The binder covered a long, largely nonpolar strip running along the helices of the Type VII secretion system (Wss) protein ESAT-6, with charged side chains lining its edges. The binder was a 92-residue minibinder built from three helices. Every structure described here was computed, and every statement about binding was inferred from those models rather than measured.

Target sequence: MNTAVERLRNLVADVTTFEEEWEDKLRTALPSYDPNRADFPVDPDEEEDYYTLCADRAAEARDQLHRVTIGIEAVARELTDTVAEADQPG

Starting binder sequence: ERRYERRERYFEKLWEEIERKARELLKEIRYDDNPKEPLKEIGDLLEEVKENLVREFERYKDTPEGRRAIELIEEVFEALFEIIEELFEIFR

Predicted complex (target, then binder):
């Protein structure tokens, strides 16, 4: 139990670090992460708008990951607290 | 915008249900009832959350960053499922 809880907490910290890296890298370094989609624009001005849209969607995905991670910590805390209460010494 | 808001509300509903099942689990453990049923339901809901979260990142999986995101998601849920498995063994 404690080992798995510690591993989960370390992974959540890694996710938090990744969330910062994800947003930075997508804004500055992922120009072609889906250039072959059927809806990829051919107009240079539309291409710039397309990358901006992709960056916004990546930020939305990061936000969902963050919300899920918070929920995971809450559930893990409740499960761990449940076992500790049942096992409490007199 | 509305698509984003619908997904946010969807995940909030899943987490509310998971928290309710976690409190139910506490009561079933305390009264030595059937803790395995709410624990299984929590696992099923978490699997649904994982699958939907991975889907959000699938469009980026041809990038190193997208692959890293999916790997992290899978590792986080794997650790969480290990906690659930340990609880199943406690209540055997």
């Amino acid at each position: 139990m404690n080992t798995a809880v510690e591993r989960l907490r370390n992974l959540v910290a890694d996710v938090t670090t990744f969330e910062e890296e994800w947003e930075d890298k997508l804004r500055t370094a992922l120009p072609s992460y889906d250039p072959n989609r059927a809806d990829f624009p051919v107009d240079p001005d539309e291409e710039e708008d397309y990358y901006t849209l992709c960056a916004d969607r990546a930020a939305e995905a990061r936000d969902q990951l963050h919300r899920v991670t918070i929920g995971i910590e809450a559930v893990a805390r409740e499960l761990t607290d449940t076992v500790a209460e049942a096992d409490q010494p007199g | 915008e509305r698509r984003y808001e619908r997904r946010e509300r969807y995940f909030e509903k899943l987490w509310e249900e998971i928290e309710r099942k976690a409190r139910e689990l506490l009561k079933e453990i305390r009264y030595d009832d059937n803790p395995k049923e709410p624990l299984k339901e929590i696992g099923d809901l978490l699997e649904e959350v994982k699958e939907n979260l991975v889907r959000e990142f699938e469009r980026y999986k041809d990038t190193p960053e997208g692959r890293r995101a999916i790997e992290l998601i899978e590792e986080v849920f794997e650790a969480l499922f290990e906690i659930i498995e340990e609880l199943f063994e406690i209540f055997r």

Each step was made on the incumbent, the best design up to that point, and was judged against it. All substitutions were in the binder.

Step 1 made R7->N in the first helix, and predicted binding was stronger. The arginine had only grazed target Q64, and the asparagine did the same. Far from this site, binder L87 gained a contact with target V83. The substitution removed a positive charge from a helix that passed target R57 and R67, which may have helped, but the local contacts did not explain the gain. N7 was carried forward.

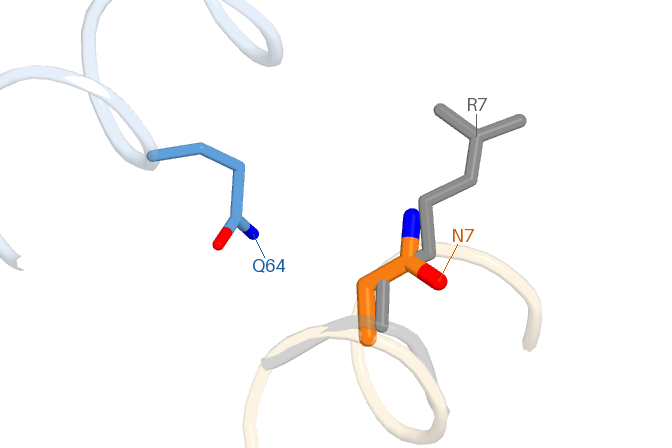
R7->N beside target Q64, with the old side chain in gray, the new one in orange and the target's residues in blue. Here and below, any dashes link polar atoms that lie close in one sampled model; the text goes by what most predictions agree on, which may be fewer bonds.

Step 2, A79->H in the third helix, was computed to be highly unfavorable. The alanine had rested against target R7 and L8, and with histidine the binder could no longer be placed reliably on the target. A methyl group lets two helices approach closely, so the likely cause was a lack of room for a larger, polar ring. A79 stayed.

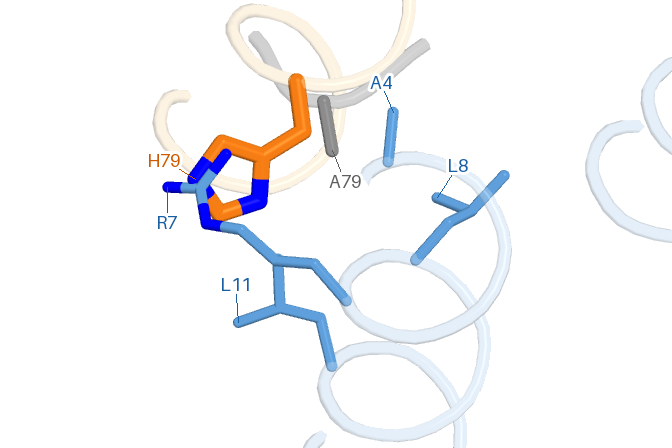
A79->H, with the variant laid onto the earlier design's pose, near target A4, R7, L8 and L11.

In step 3, W15->F in the first helix raised computed binding. Both rings lay against target V68, G71, I72 and V75, so the gain did not come from new partners. Glycine has no side chain and leaves a shallow hollow on a helix, which suits a flat ring. Phenylalanine may have fitted this nonpolar spot more neatly than the bulkier indole with its polar NH. The variant became the incumbent.

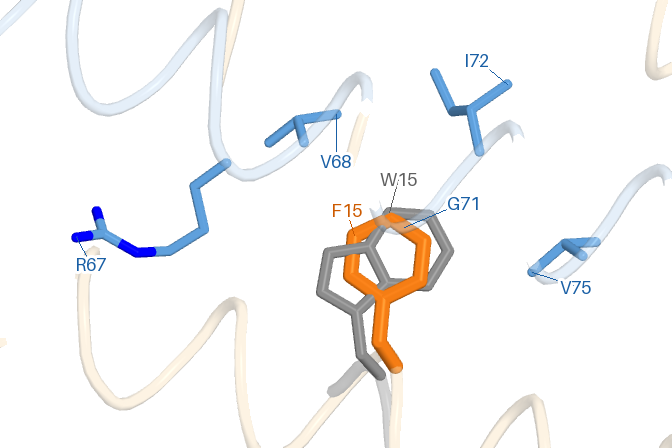
W15->F among target R67, V68, G71, I72 and V75.

Step 4 tested Y4->M, near the start of the first helix, and was predicted to be neutral. The tyrosine had leaned on target E60 and made a backbone hydrogen bond with target Q64. Methionine kept the E60 contact without the hydrogen bond, which suggested that neither that bond nor the ring mattered much. Y4 was retained.

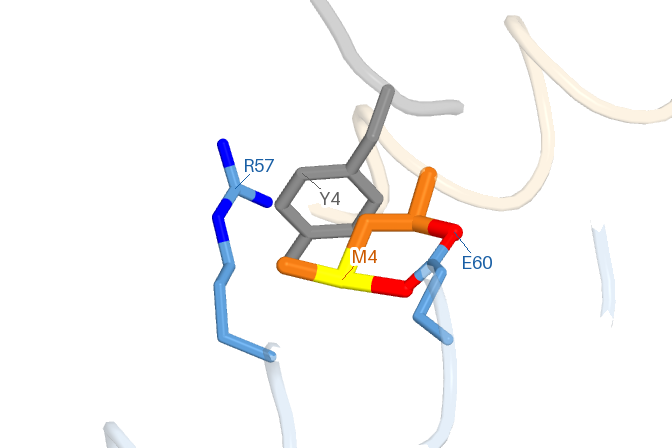
Y4->M near target R57 and E60.

Step 5 combined Y60->F in the second helix with E65->M in the third, and the pair was predicted to be beneficial. Y60 had contacted target W22 and A58 and formed a hydrogen bond to the A58 backbone. F60 gave up that bond but kept both neighbors, and also reached target P31, F40 and R57. E65 had sat against target W22 and K25, whereas M65 lay across target F18, E21, W22 and A29. Binder R59 also picked up a backbone hydrogen bond with target R37 and a contact with target F40, while binder E19 came close to the like-charged target E78.

Both substitutions removed polar groups from around the target's aromatic cluster, and broader nonpolar contact there was a plausible source of the gain. Neither was tested alone, so the credit could not be divided. Both were carried forward.

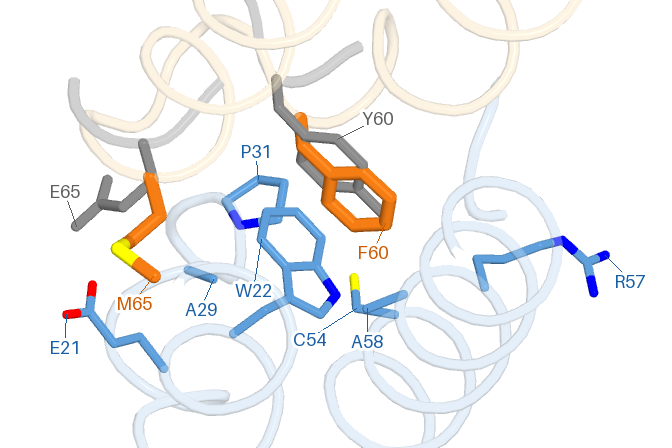
Y60->F and E65->M with target E21, W22, A29, P31, C54, R57 and A58.

With L25->R in the first helix and I83->E in the third, step 6 sent computed binding sharply down. Binder L25 had touched target T82, and binder I83 had nestled among target M1, A4, V5 and L79. The variant had no dependable bound arrangement. Each substitution put a charge where a hydrocarbon side chain had met the target, and taking a charge out of water is costly without a partner for it. Either or both could have been responsible, and neither was kept.

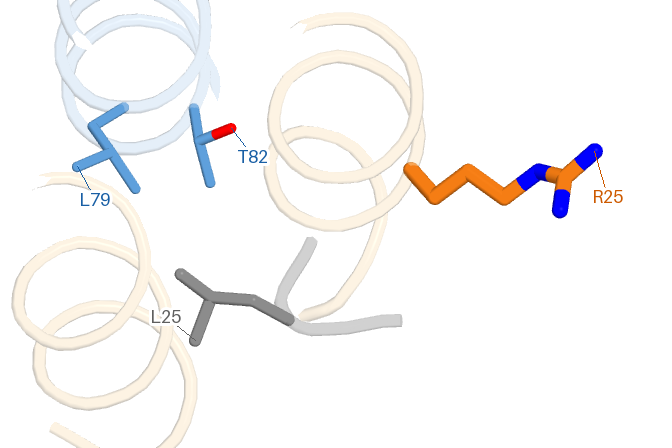
L25->R, with the variant laid onto the earlier design's pose, near target L79 and T82.

Step 7 introduced V49->F in the second helix, and predicted binding was much weaker. The valine had met target V68 in the middle of the interface, and no convincing complex emerged with phenylalanine. Binder F15, L53 and F77 already gathered around the same target residue, so a ring probably overfilled the space. The incumbent kept V49.

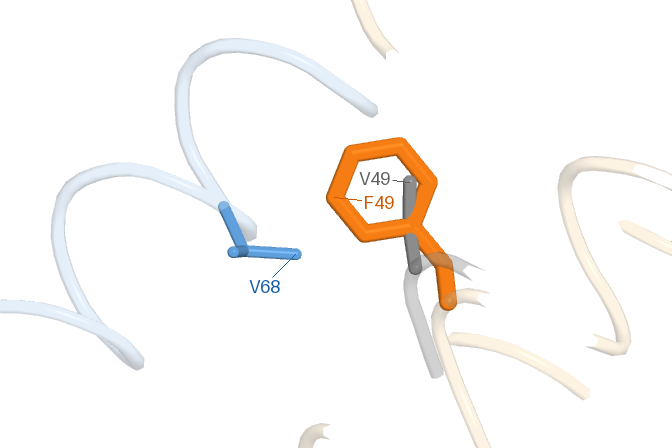
V49->F beside target V68.

Step 8 paired L46->F in the second helix with F91->V in the binder's C-terminal tail, and was computed to be favorable. L46 had only brushed target V75, while F46 settled against both I72 and V75. F91 had had no consistent partner, while V91 touched target V83. Elsewhere, binder I29 gained a contact with target V83, binder I42 with target L79 and binder I83 with target L8. Binder E56 lost its contact with target Q64.

The larger side chain at 46 may have filled a gap, and the smaller one at 91 may have let the end of the bundle sit closer, although their separate contributions remained unknown. Both passed into the new incumbent.

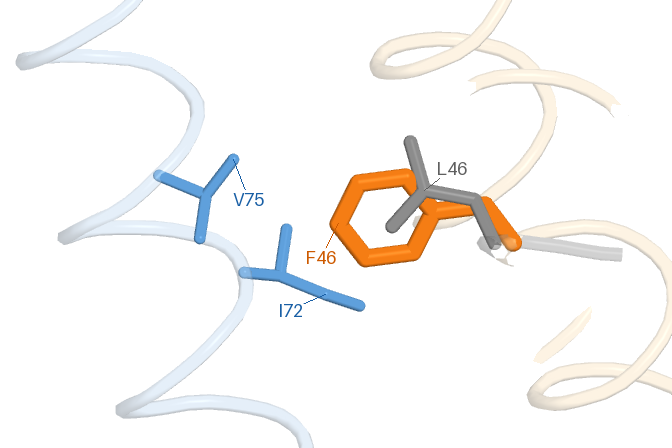
L46->F against target I72 and V75.

In step 9, E12->D in the first helix and L87->Y in the third were together predicted to be strongly deleterious. E12 had made only glancing contact with target R67, and D12 formed a salt bridge to it. Y87 kept the leucine's contacts with target M1, L79, T80 and V83 and added a hydrogen bond to T80. The one contact lost was between binder I29 and target V83.

The contacts alone did not account for so large a drop, and the new polar interactions evidently did not guarantee a better design. The tyrosine may have been too bulky for its site, or the aspartate, a poor helix former, may have unsettled the first helix. Both were discarded.

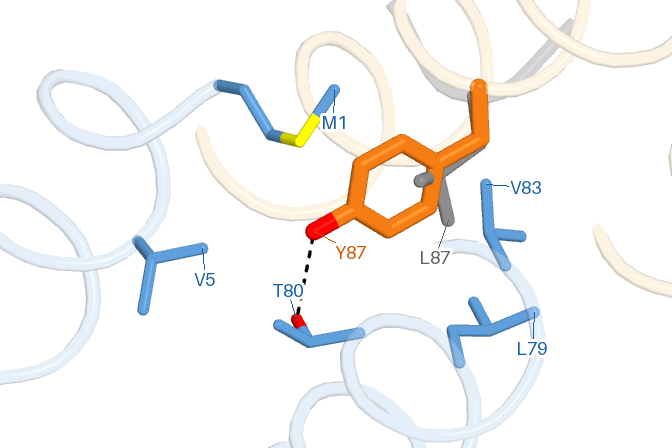
L87->Y among target M1, V5, L79, T80 and V83.

Step 10 made L87->F alone, and predicted binding was weaker. The ring still touched target M1, L79 and V83 but no longer T80. Binder L25 lost target T82, and binder I29 lost target V83 and A86, while binder E56 gained target A61. A rigid ring at 87 seemed to pry the neighboring first helix away from this end of the target. That reading also fitted the tyrosine variant, although it did not establish how much of the larger drop came from Y87. L87 remained.

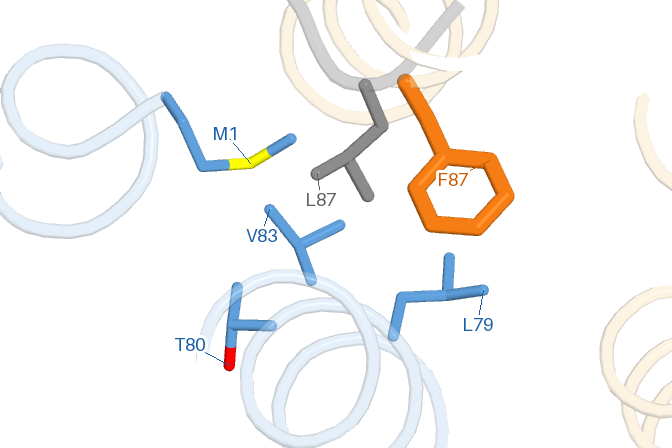
L87->F among target M1, L79, T80 and V83.

Step 11, R59->H in the second helix, left computed binding about level. The arginine had made a backbone hydrogen bond with target R37 and lain against target F40 and R57, at the price of bringing two positive charges together. Histidine kept the R57 contact and formed a hydrogen bond to it, but lost R37 and F40. Binder R3 meanwhile gained a salt bridge with target E60. The gains and losses may have cancelled, and the incumbent was unchanged.

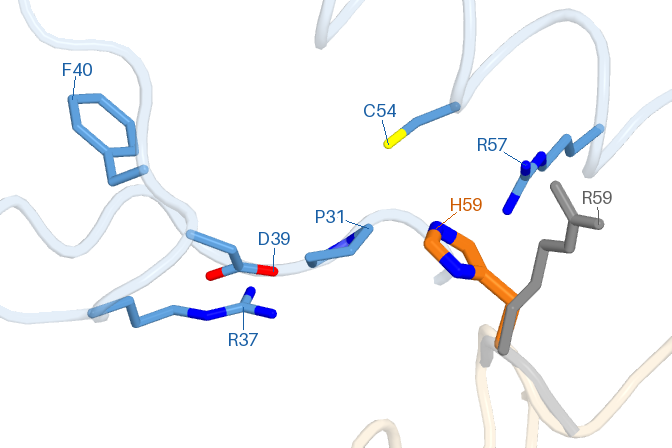
R59->H near target P31, R37, D39, F40, C54 and R57.

A69->V and I83->W, both in the third helix, made up step 12, which was computed to be very unfavorable. Binder A69 had faced target F18, and binder I83 had fitted against target A4, V5 and L8. The prediction gave no trustworthy position for the variant. Both substitutions stayed nonpolar but added volume, so crowding was the likely problem, with valine's lower helix propensity a possible addition. The step could not show which site was at fault, and both were dropped.

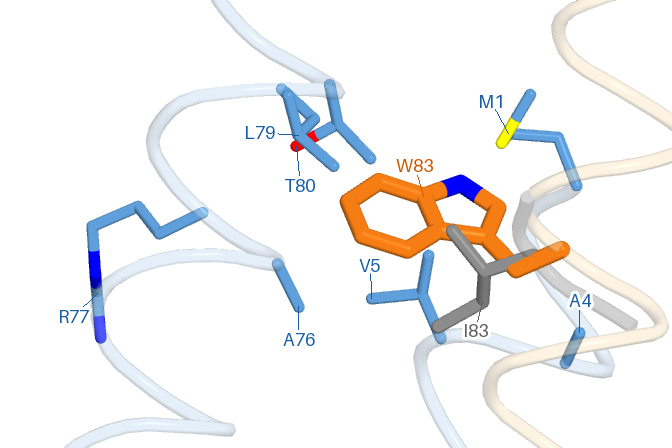
I83->W, with the variant laid onto the earlier design's pose, near target M1, A4, V5, A76, R77, L79 and T80.

Step 13 tried A69->Y by itself, and predicted binding fell steeply. The alanine's contact with target F18 gave way to a model with no well-defined binding mode. Here the loss could be assigned to position 69, which apparently had no space for a ring even beside an aromatic partner. Whether valine alone would have fitted was still open. A69 was kept.

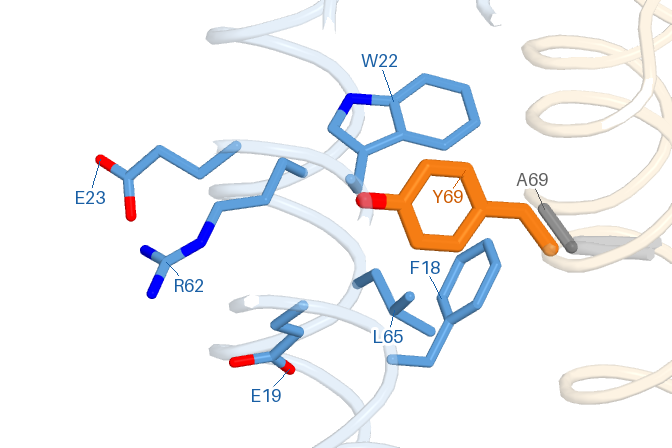
A69->Y, with the variant laid onto the earlier design's pose, near target F18, E19, W22, E23, R62 and L65.

For step 14, E12->Y in the first helix was predicted to be neutral. The glutamate had scarcely reached target R67, and the tyrosine found no lasting contact with the target. An acidic side chain therefore seemed dispensable at this peripheral position. E12 stayed in the incumbent.

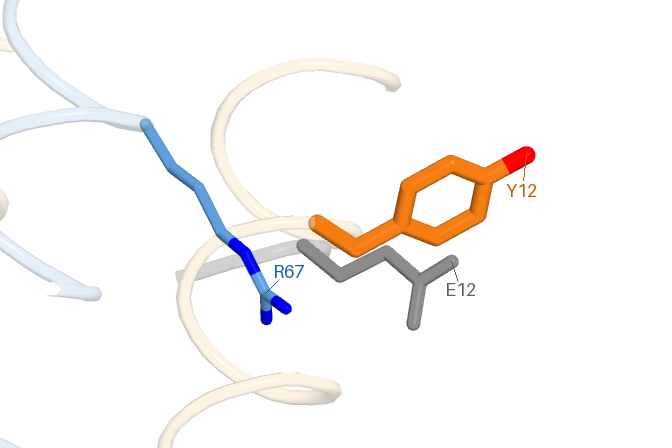
E12->Y near target R67.

Step 15 returned to the start of the first helix with Y4->F, and predicted binding was essentially unchanged. Phenylalanine rested on target E60 as tyrosine had. Taken with the methionine variant, this suggested that the position needed neither a hydroxyl nor a ring. The substitution was not adopted.

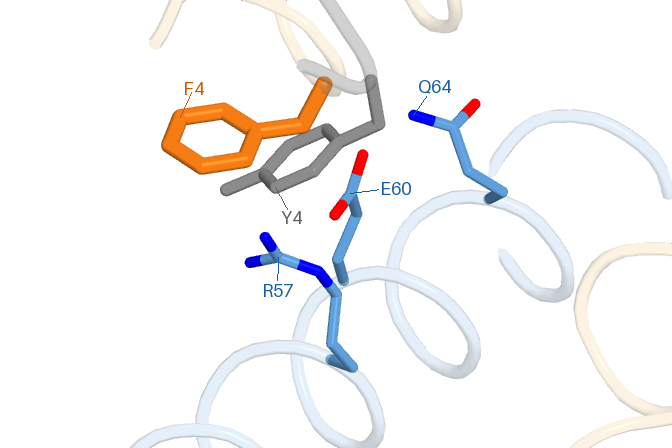
Y4->F near target R57, E60 and Q64.

In step 16, R3->E in the first helix made no appreciable difference to computed binding. The arginine had had no stable contact with the target, and the glutamate formed a salt bridge with target R57. Binder M65 gained a contact with target K25, and binder R59 lost one with target F40. Salt bridges at the rim compete with water and often add little, which may have been the case here. R3 was retained.

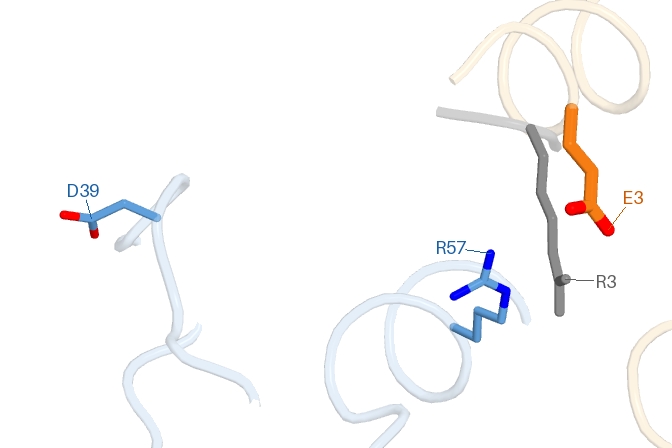
R3->E near target D39 and R57.

The best design overall was the incumbent from step 8, carrying R7->N, W15->F, L46->F, Y60->F, E65->M and F91->V. Its predicted binding was much stronger than that of the starting design, and its interface was modelled with confidence.

Final binder sequence: ERRYERNERYFEKLFEEIERKARELLKEIRYDDNPKEPLKEIGDLFEEVKENLVREFERFKDTPMGRRAIELIEEVFEALFEIIEELFEIVR

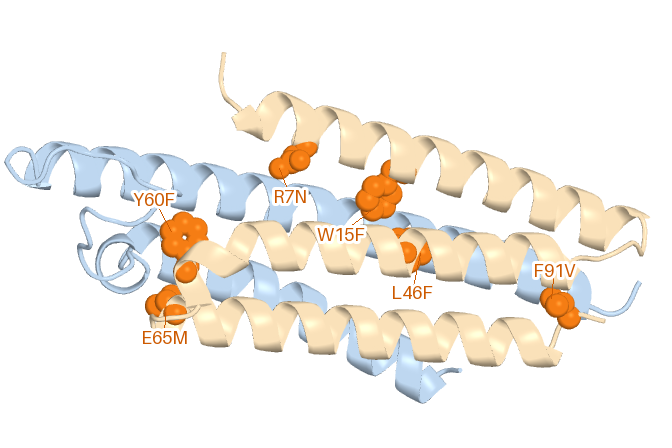
The whole final complex, with the target in pale blue, the binder in pale orange and the side chains that differ from the start as orange spheres.

For this target, the predictions favored continuous nonpolar coverage with side chains sized to each site. In the center, target L65, V68, G71, I72 and V75 were covered by binder F15, F46, V49, L53 and F77, with phenylalanine preferred to tryptophan at 15 and valine to phenylalanine at 49. At one end, the region around target F18, W22, P31 and F40 suited the nonpolar pair of binder F60 and M65. At the other, target M1, A4, V5, L8, L79, T82 and V83 were met by the aliphatic binder residues L25, I29, I83, L87 and V91. Binder positions 69 and 79, facing target F18 and L8 respectively, were best left as alanine.

The predictions argued against rings at binder positions 49, 69, 79 and 87. They also cautioned against charge at 25 or 83 and extra bulk at 83, though those were tested only in pairs. Single substitutions at the rim positions 3, 4, 12 and 59 made little computed difference, even when they added a salt bridge or hydrogen bond, so the models favored putting a close nonpolar fit first.